# Reading a nanobody interface on an integrase DNA-binding domain

A phenylalanine on one strand of the target lies among the framework and CDR3 side chains of a nanobody. The target is an integrase DNA-binding domain-containing protein from Enterobacterales, and the site spans strands, a helix and the end of the chain. Nothing here has been made or tested: structures and binding effects alike are predictions.

Target: MKLTDLAIKRAKPKEKTYTLADGNGLSLLIDTNGSKGWRYRYQFAGKTKMISLGIYPVVTLNEARTQGASIL

Starting nanobody: DVQLVESGGGLVQPGGSLRLSCAASESISRFNAAAWYRQGPGEQRELVAVIFRNGNLAYADSVKGRFTISRDNAKNMVYLLMSNLRPEDTAVYYCNRKINAPWGQGTQVTVSS

The predicted pose of the binder on its target:
Amino acid sequence: MKLTDLAIKRAKPKEKTYTLADGNGLSLLIDTNGSKGWRYRYQFAGKTKMISLGIYPVVTLNEARTQGASIL
Amino acid sequence: DVQLVESGGGLVQPGGSLRLSCAASESISRFNAAAWYRQGPGEQRELVAVIFRNGNLAYADSVKGRFTISRDNAKNMVYLLMSNLRPEDTAVYYCNRKINAPWGQGTQVTVSS
Repeated sequence: MKLTDLAIKRAKPKEKTYTLADGNGLSLLIDTNGSKGWRYRYQFAGKTKMISLGIYPVVTLNEARTQGASIL
Repeated sequence: DVQLVESGGGLVQPGGSLRLSCAASESISRFNAAAWYRQGPGEQRELVAVIFRNGNLAYADSVKGRFTISRDNAKNMVYLLMSNLRPEDTAVYYCNRKINAPWGQGTQVTVSS
């Protein structure tokens, strides 16, 4: 399911890092210290690659979606 | 389609610095992203750094703190300043506006003592 700003703001750190998926290769990694980092997965030469797109909320949900799509 | 031409590669000692240049055939102010990639011997091409239209930056973990991507919209140039170079940075470096766009020839960077 696609993320919302409310769901992101309510996401709390856990004992291990975890991710919340937005779809289309975008997810938000919730670190144990509460940091929320954007991760973008894409296909390159038949392999899945990943790059970090920055930290929520400095990089907003809409910015992360746009930036992920713009790499392709 | 937009043509991107890489330059500035060369042979450099470990710990050295080098600035790569990427010249665009049309205005880069309209690009949603511009990025540097590299491909080492026998390796797949990997994303190294990207600058987005709004100025946000992203870097591969292996180059964070050592490489800086920038652009000059007036000159239609994208740059990669590489500092504290290591032998594992040896690769052909490419710039592109997106993965699915045509690739240029690249520029060779060799880090060797």

Numbering runs sequentially along each chain, not by an antibody scheme. The phenylalanine is target Phe44, met by binder Tyr37, Arg45, Ile99 and Trp103. Every substitution is made in the binder, on the best design so far.

## Asn56→Leu and Lys98→Leu

Asn56, in CDR2, brushes target Val59, Glu63 and Gln67, while Lys98, in CDR3, packs against target Leu72. What happens to binding when both become leucine? It likely falls sharply. No reliable pose emerges, and we cannot blame either substitution separately.

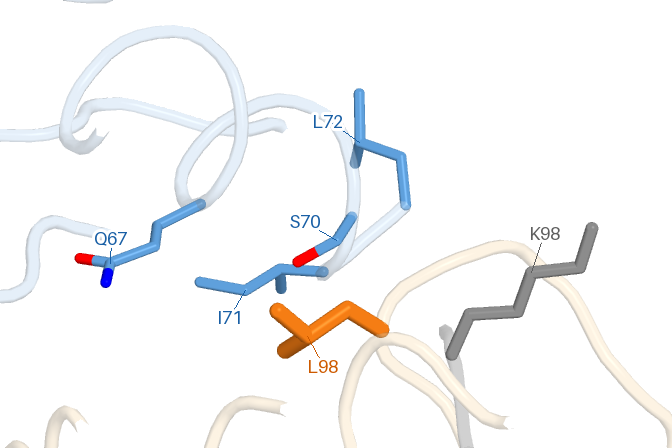
Lys98→Leu overlaid on the earlier pose near target Gln67, Ser70, Ile71 and Leu72, with the old side chain gray, the new orange and the target blue. Dashes in these pictures mark polar contacts in a single prediction; the text goes by what most predictions agree on, which may be fewer bonds.

## Asn56→His and Arg97→Leu

Asn56 has the same light contacts, and CDR3's Arg97 grazes target Ser70. Does a variant with histidine and leucine here bind more tightly than the starting design? No, predicted binding is far weaker. The model cannot place it with confidence, and such slight original contacts do not explain why.

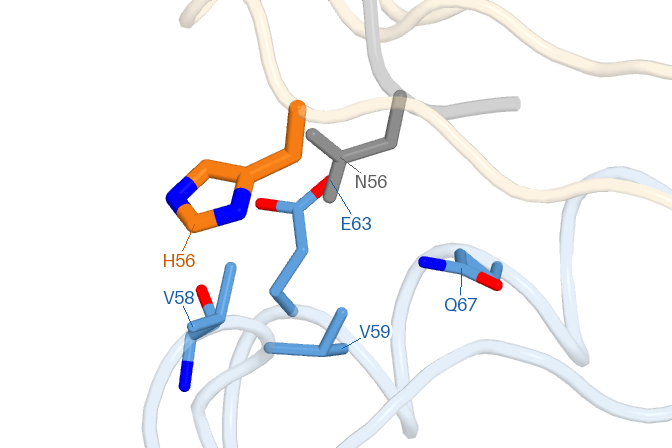
Asn56→His beside target Val58, Val59, Glu63 and Gln67.

## Arg97→Thr

Now Arg97, at the edge of target Ser70, changes alone. Does threonine leave affinity intact? No, predicted affinity drops, and the pose is uncertain. Since arginine hardly meets the target, its charge or its support of CDR3 may be what matters.

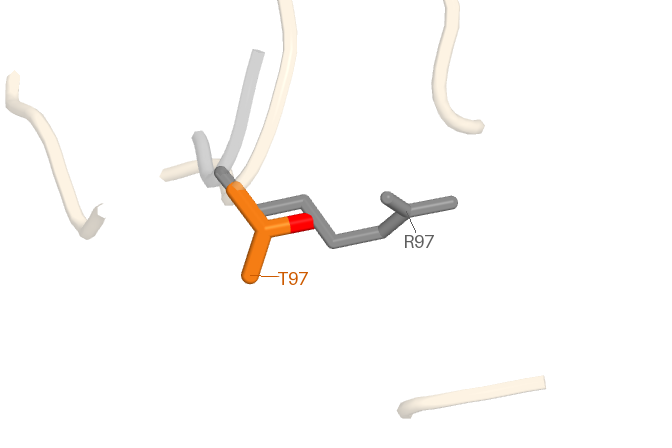
Arg97→Thr, with no target residue close enough to draw.

## Lys98→Ser

Lys98 rests its long side chain on target Leu72. What does serine do to binding? It likely raises it. Ser98 keeps that packing and adds a hydrogen bond to the Leu72 backbone, which a short polar side chain may be better placed to make. Elsewhere, binder Phe52 gains contact with target Ser70, and binder Asn54 loses its hydrogen bond to target Glu63. We carry Ser98 forward.

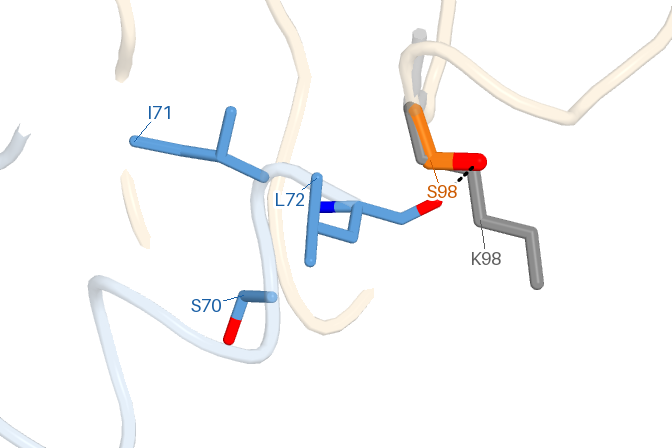
Lys98→Ser beside target Ser70, Ile71 and Leu72.

## Phe52→Leu

Phe52, in CDR2, lies against target Leu53, Gln67, Ser70 and Ile71. Does leucine bind more tightly than the best design so far? No, binding is predicted to be much weaker, with no dependable pose. Leucine is hydrophobic too, but may lack the breadth to span strand and helix.

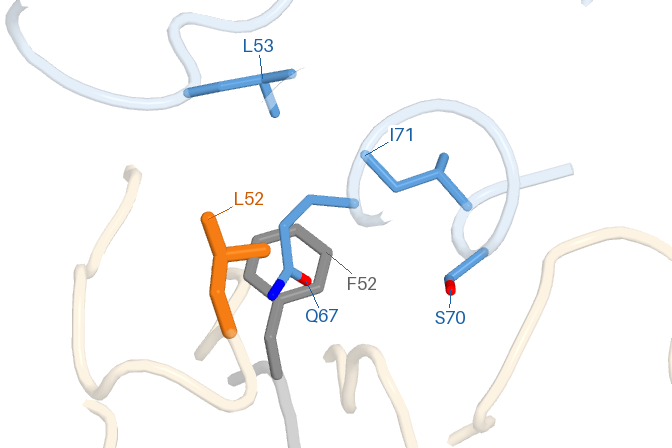
Phe52→Leu among target Leu53, Gln67, Ser70 and Ile71.

## Ala58→Leu

CDR2's Ala58 sits on target Ile51 and Leu53. Does affinity survive a larger side chain? Not fully: computed affinity drops. Leu58 keeps both partners and binder Ile99 gains target Leu72, but binder Leu47 leaves target Tyr42, and Phe52 leaves target Leu53 and Ile71. The extra bulk probably pries its neighbours away.

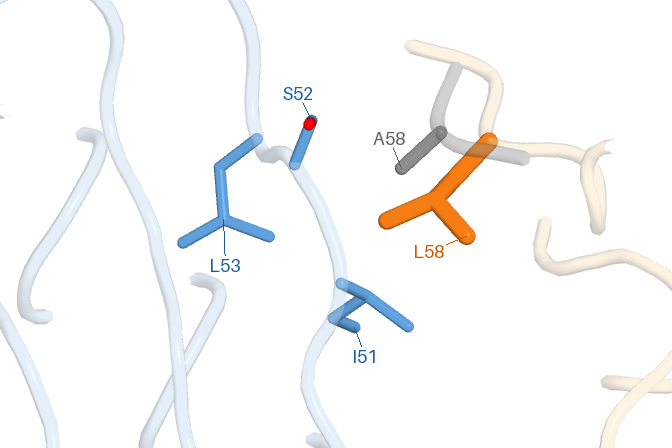
Ala58→Leu beside target Ile51, Ser52 and Leu53.

## Phe52→His

Return to Phe52, between target Leu53 and the helix. What happens to binding with histidine's ring? It likely goes down steeply. No trustworthy pose remains, perhaps because a smaller, more polar ring covers target Leu53 and Ile71 poorly.

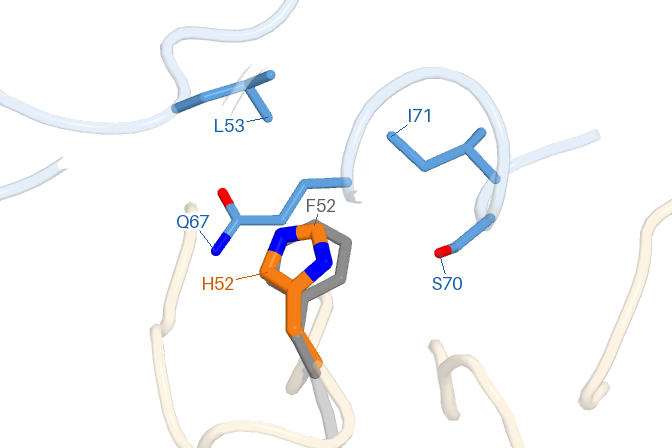
Phe52→His overlaid on the earlier pose near target Leu53, Gln67, Ser70 and Ile71.

## Phe52→Ile and Tyr59→Asp

Phe52 holds the same patch, while Tyr59, also in CDR2, skims target Ile51 and Ser52. Is binding tighter with isoleucine and aspartate? No, it is predicted to be far weaker, and the placement is unreliable. Two rings go and a charge arrives, so the cause is ambiguous.

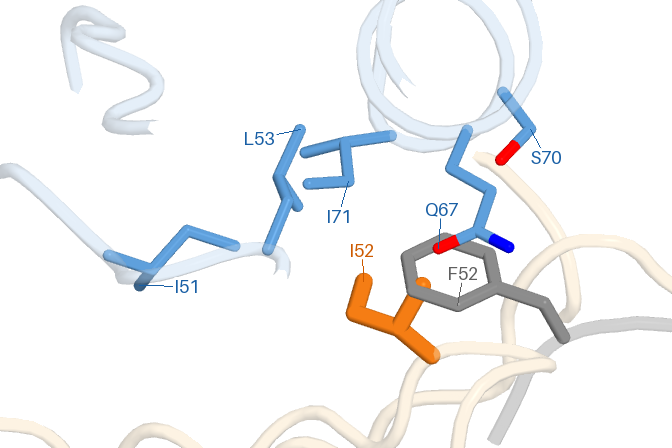
Phe52→Ile among target Ile51, Leu53, Gln67, Ser70 and Ile71.

## Asn32→Val and Asn54→Gln

Asn32, in CDR1, just reaches target Ser70, and CDR2's Asn54 lightly meets target Glu63 and Gln67. Do valine and glutamine preserve affinity? No, expected affinity falls greatly, with no convincing pose. These faint contacts offer little explanation, though either asparagine might help shape its loop.

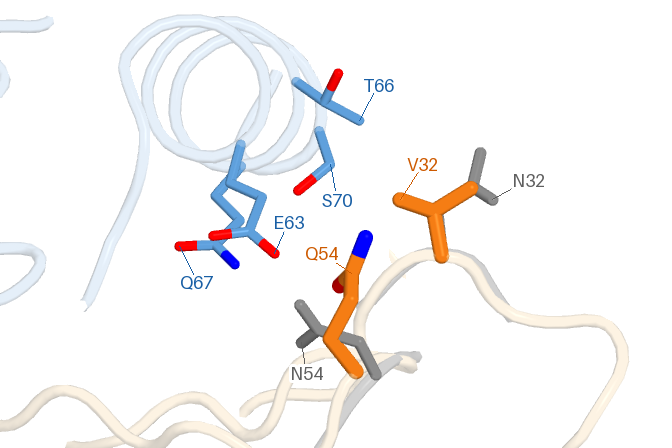
Asn54→Gln and Asn32→Val near target Glu63, Thr66, Gln67 and Ser70.

## Phe52→Tyr and Ala58→Arg

Phe52 and Ala58 share target Leu53, and Ala58 also covers target Ile51. What becomes of binding when both grow? It likely suffers a large loss, and the model settles on no clear pose. A long, charged arginine could crowd this hydrophobic spot, but tyrosine's hydroxyl could also contribute.

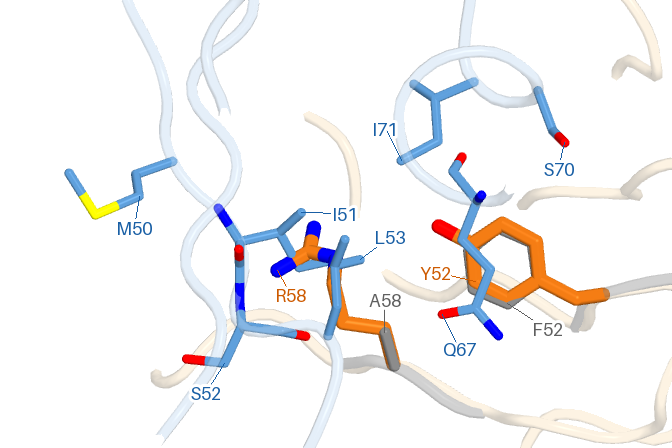
Phe52→Tyr and Ala58→Arg overlaid on the earlier pose near target Ile51, Leu53, Gln67 and Ile71.

## Phe52→Ile

Here isoleucine alone replaces the ring lying on target Leu53, Gln67, Ser70 and Ile71. Does this variant bind more tightly? No, modelled binding is much weaker, without a credible pose. So this substitution does harm even without Tyr59→Asp, probably because a branched chain cannot imitate a flat face.

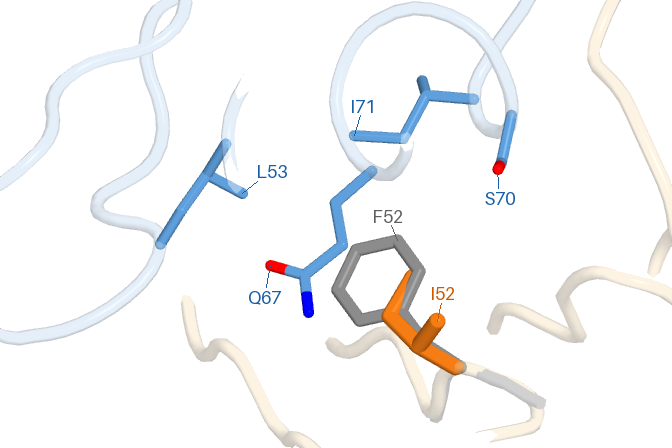
Phe52→Ile overlaid on the earlier pose near target Leu53, Gln67, Ser70 and Ile71.

## Ala34→Val

Ala34, in CDR1, has no lasting contact with the target. Does valine leave affinity as it is? No, predicted affinity actually increases. Val34 makes no steady contact either, but binder Asn54 regains its hydrogen bond to target Glu63, while Ala33 and Phe52 release target Ser70. Valine may alter packing inside the nanobody and so shift its loops. Val34 joins Ser98 in the best design so far.

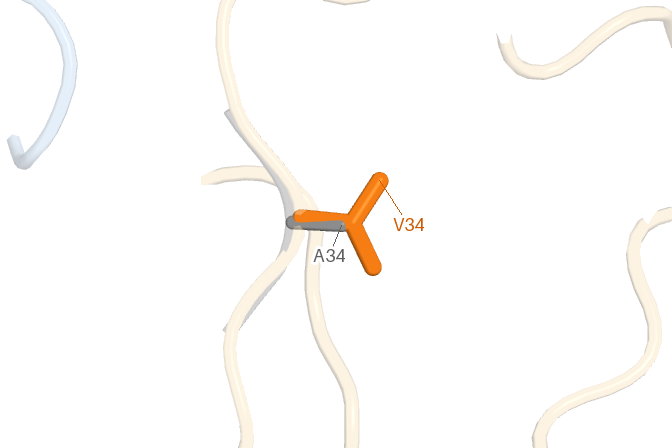
Ala34→Val, with no target residue close enough to draw.

## Ile99→Ser

Ile99, in CDR3, nestles against target Tyr42, Phe44 and Ile71, and its backbone hydrogen-bonds to that of Ile71. What happens to binding with serine? It likely plunges, and no firm pose is found. Serine could still offer the backbone bond, so the lost hydrophobic packing is the probable cause.

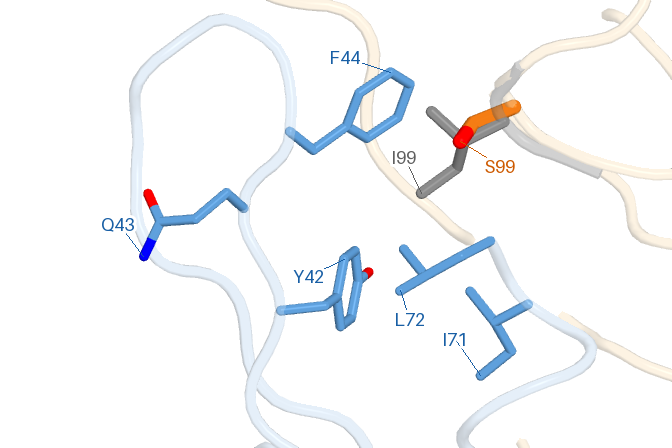
Ile99→Ser overlaid on the earlier pose near target Tyr42, Phe44, Ile71 and Leu72.

## Ser98→Val

Ser98 now only brushes target Ser70, Ile71 and Leu72. Does valine bind more tightly than the best design so far? No, predicted binding is far weaker, and the pose is in doubt. Lysine is accommodated here, so size alone seems an unlikely reason; branching near the backbone or lost polarity may matter more.

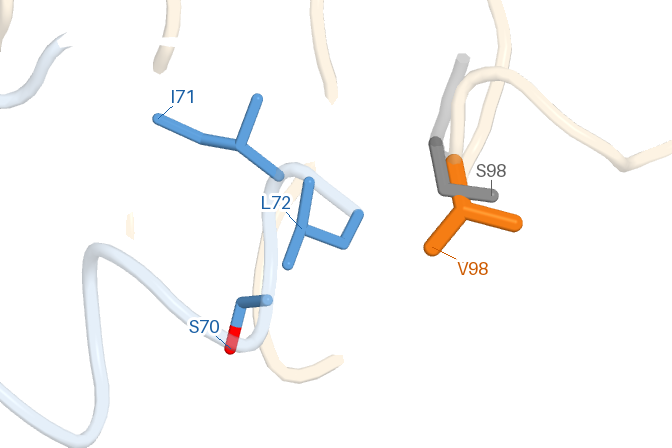
Ser98→Val beside target Ser70, Ile71 and Leu72.

## Phe52→Tyr and Asn100→Lys

Phe52 now rests on target Leu53 and Gln67, and CDR3's Asn100 hydrogen-bonds to the backbone of target Leu72. Is affinity intact with tyrosine and lysine? No, it is expected to drop heavily, with no secure placement. Tyrosine again comes with a second substitution, so its own effect remains unknown.

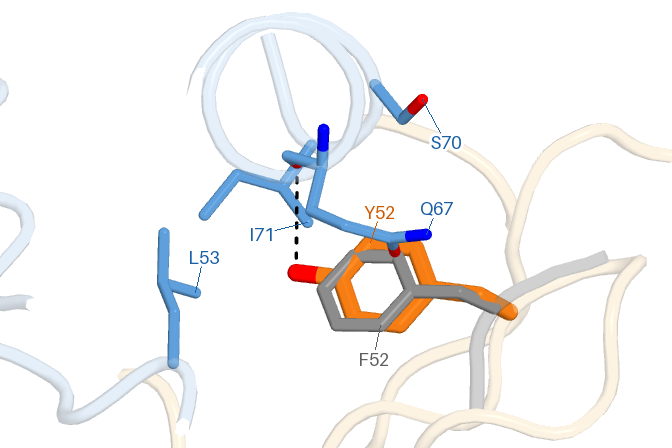
Phe52→Tyr among target Leu53, Gln67, Ser70 and Ile71.

## Asn100→Met

Consider Asn100 by itself, bonded to the backbone of target Leu72. What does methionine do to binding? It likely lowers it a great deal, leaving no well-defined pose. Methionine, like lysine, lacks the short amide that may suit the end of the target chain.

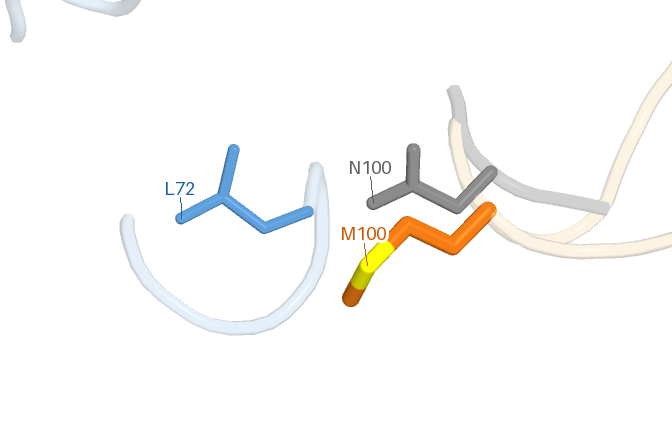
Asn100→Met beside target Leu72.

## Phe52→Trp

Phe52 packs against target Leu53 and Gln67. Does tryptophan bind more tightly? No, predicted binding is essentially unchanged. Trp52 keeps both contacts, reaches target Ile71, and hydrogen-bonds to target Ser70 and the Gln67 backbone. A broad aromatic face seems to suit this patch, yet added contacts need not bring a gain. Phe52 stays.

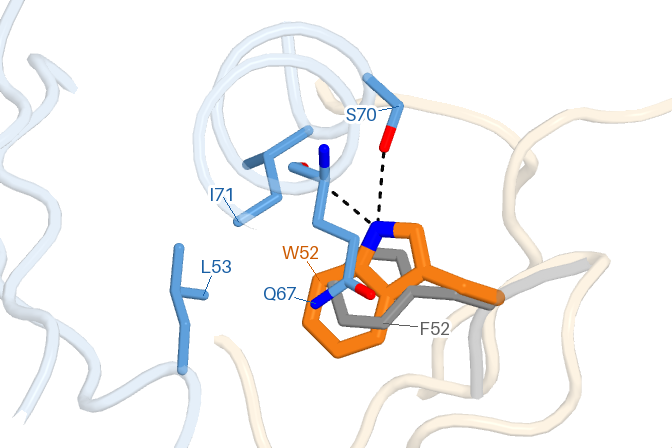
Phe52→Trp among target Leu53, Gln67, Ser70 and Ile71.

## Ser29→Ala and Leu57→Ile

Neither Ser29 in CDR1 nor Leu57 in CDR2 touches the target consistently. Do alanine and isoleucine leave affinity where it is? No, computed affinity rises. Neither new residue makes steady contact, so the interface does not explain the gain, and we cannot divide the credit. Both are carried forward.

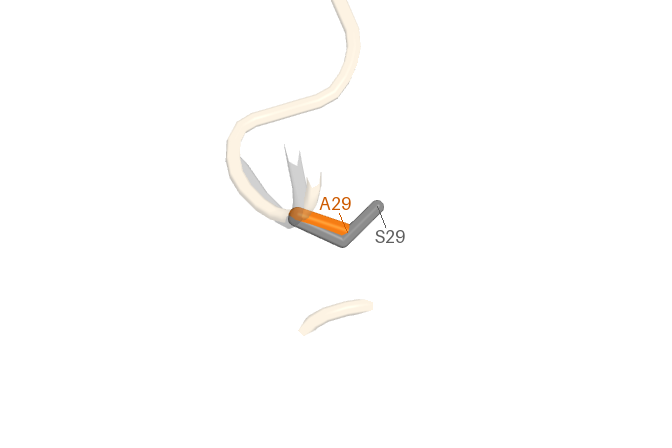
Ser29→Ala, with no target residue close enough to draw.

## Ser98→Gly and Ile99→Arg

Ser98 leans on target Leu72, while Ile99 packs against target Phe44, Ile71 and Leu72 and pairs with the Ile71 backbone. What happens to binding with glycine and arginine? It likely falls a long way, with no pose we can trust. Glycine may loosen the loop, and arginine may put charge among hydrophobic side chains; either could be responsible.

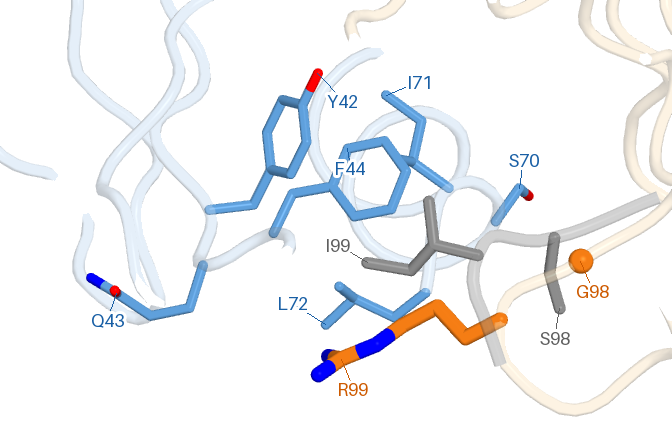
Ile99→Arg and Ser98→Gly overlaid on the earlier pose near target Phe44, Ile71 and Leu72.

## What this target wants from a binder

The best design overall carries Ser29→Ala, Ala34→Val, Leu57→Ile and Lys98→Ser. It is predicted to bind far better than the start, though its modelled interface is only moderately certain.

Final nanobody: DVQLVESGGGLVQPGGSLRLSCAASESIARFNAVAWYRQGPGEQRELVAVIFRNGNIAYADSVKGRFTISRDNAKNMVYLLMSNLRPEDTAVYYCNRSINAPWGQGTQVTVSS

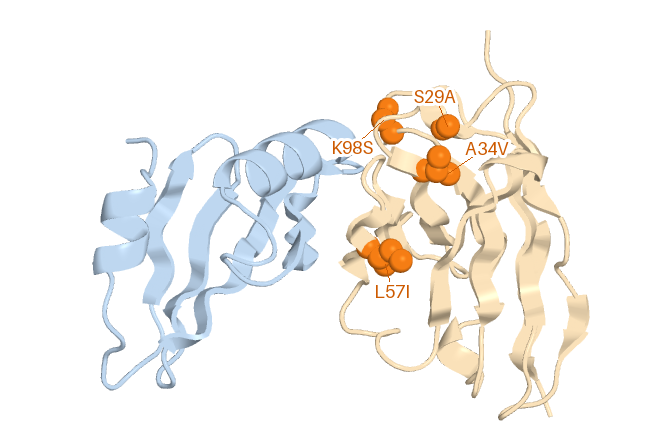
The final complex, with the target pale blue, the binder pale orange and side chains that differ from the start as orange spheres.

The modelled interface rests partly on framework residues that no variant changes. Binder Tyr37, Arg45 and Trp103 surround target Phe44, binder Leu47 covers target Ile51, and binder Gln44 meets target Ala45 and Lys47.

In CDR3, the predictions favor hydrophobic Ile99 against target Phe44, Ile71 and Leu72, with its backbone paired to Ile71. Beside it they favor small, polar Ser98, along with Arg97 and Asn100, although those two make no steady contact in the final model.

In CDR2, they favor phenylalanine or tryptophan at 52 over target Leu53 and Gln67, and small Ala58 over target Ile51 and Leu53. Binder Asn54 bonds to target Glu63 and Asn56 rests on target Gln67, though neither is varied alone. Away from the contact surface, they favor Val34 and the pairing of Ala29 with Ile57.

They argue against aliphatic side chains or histidine at 52, extra bulk at 58, threonine at 97, valine at 98, serine at 99 and methionine at 100.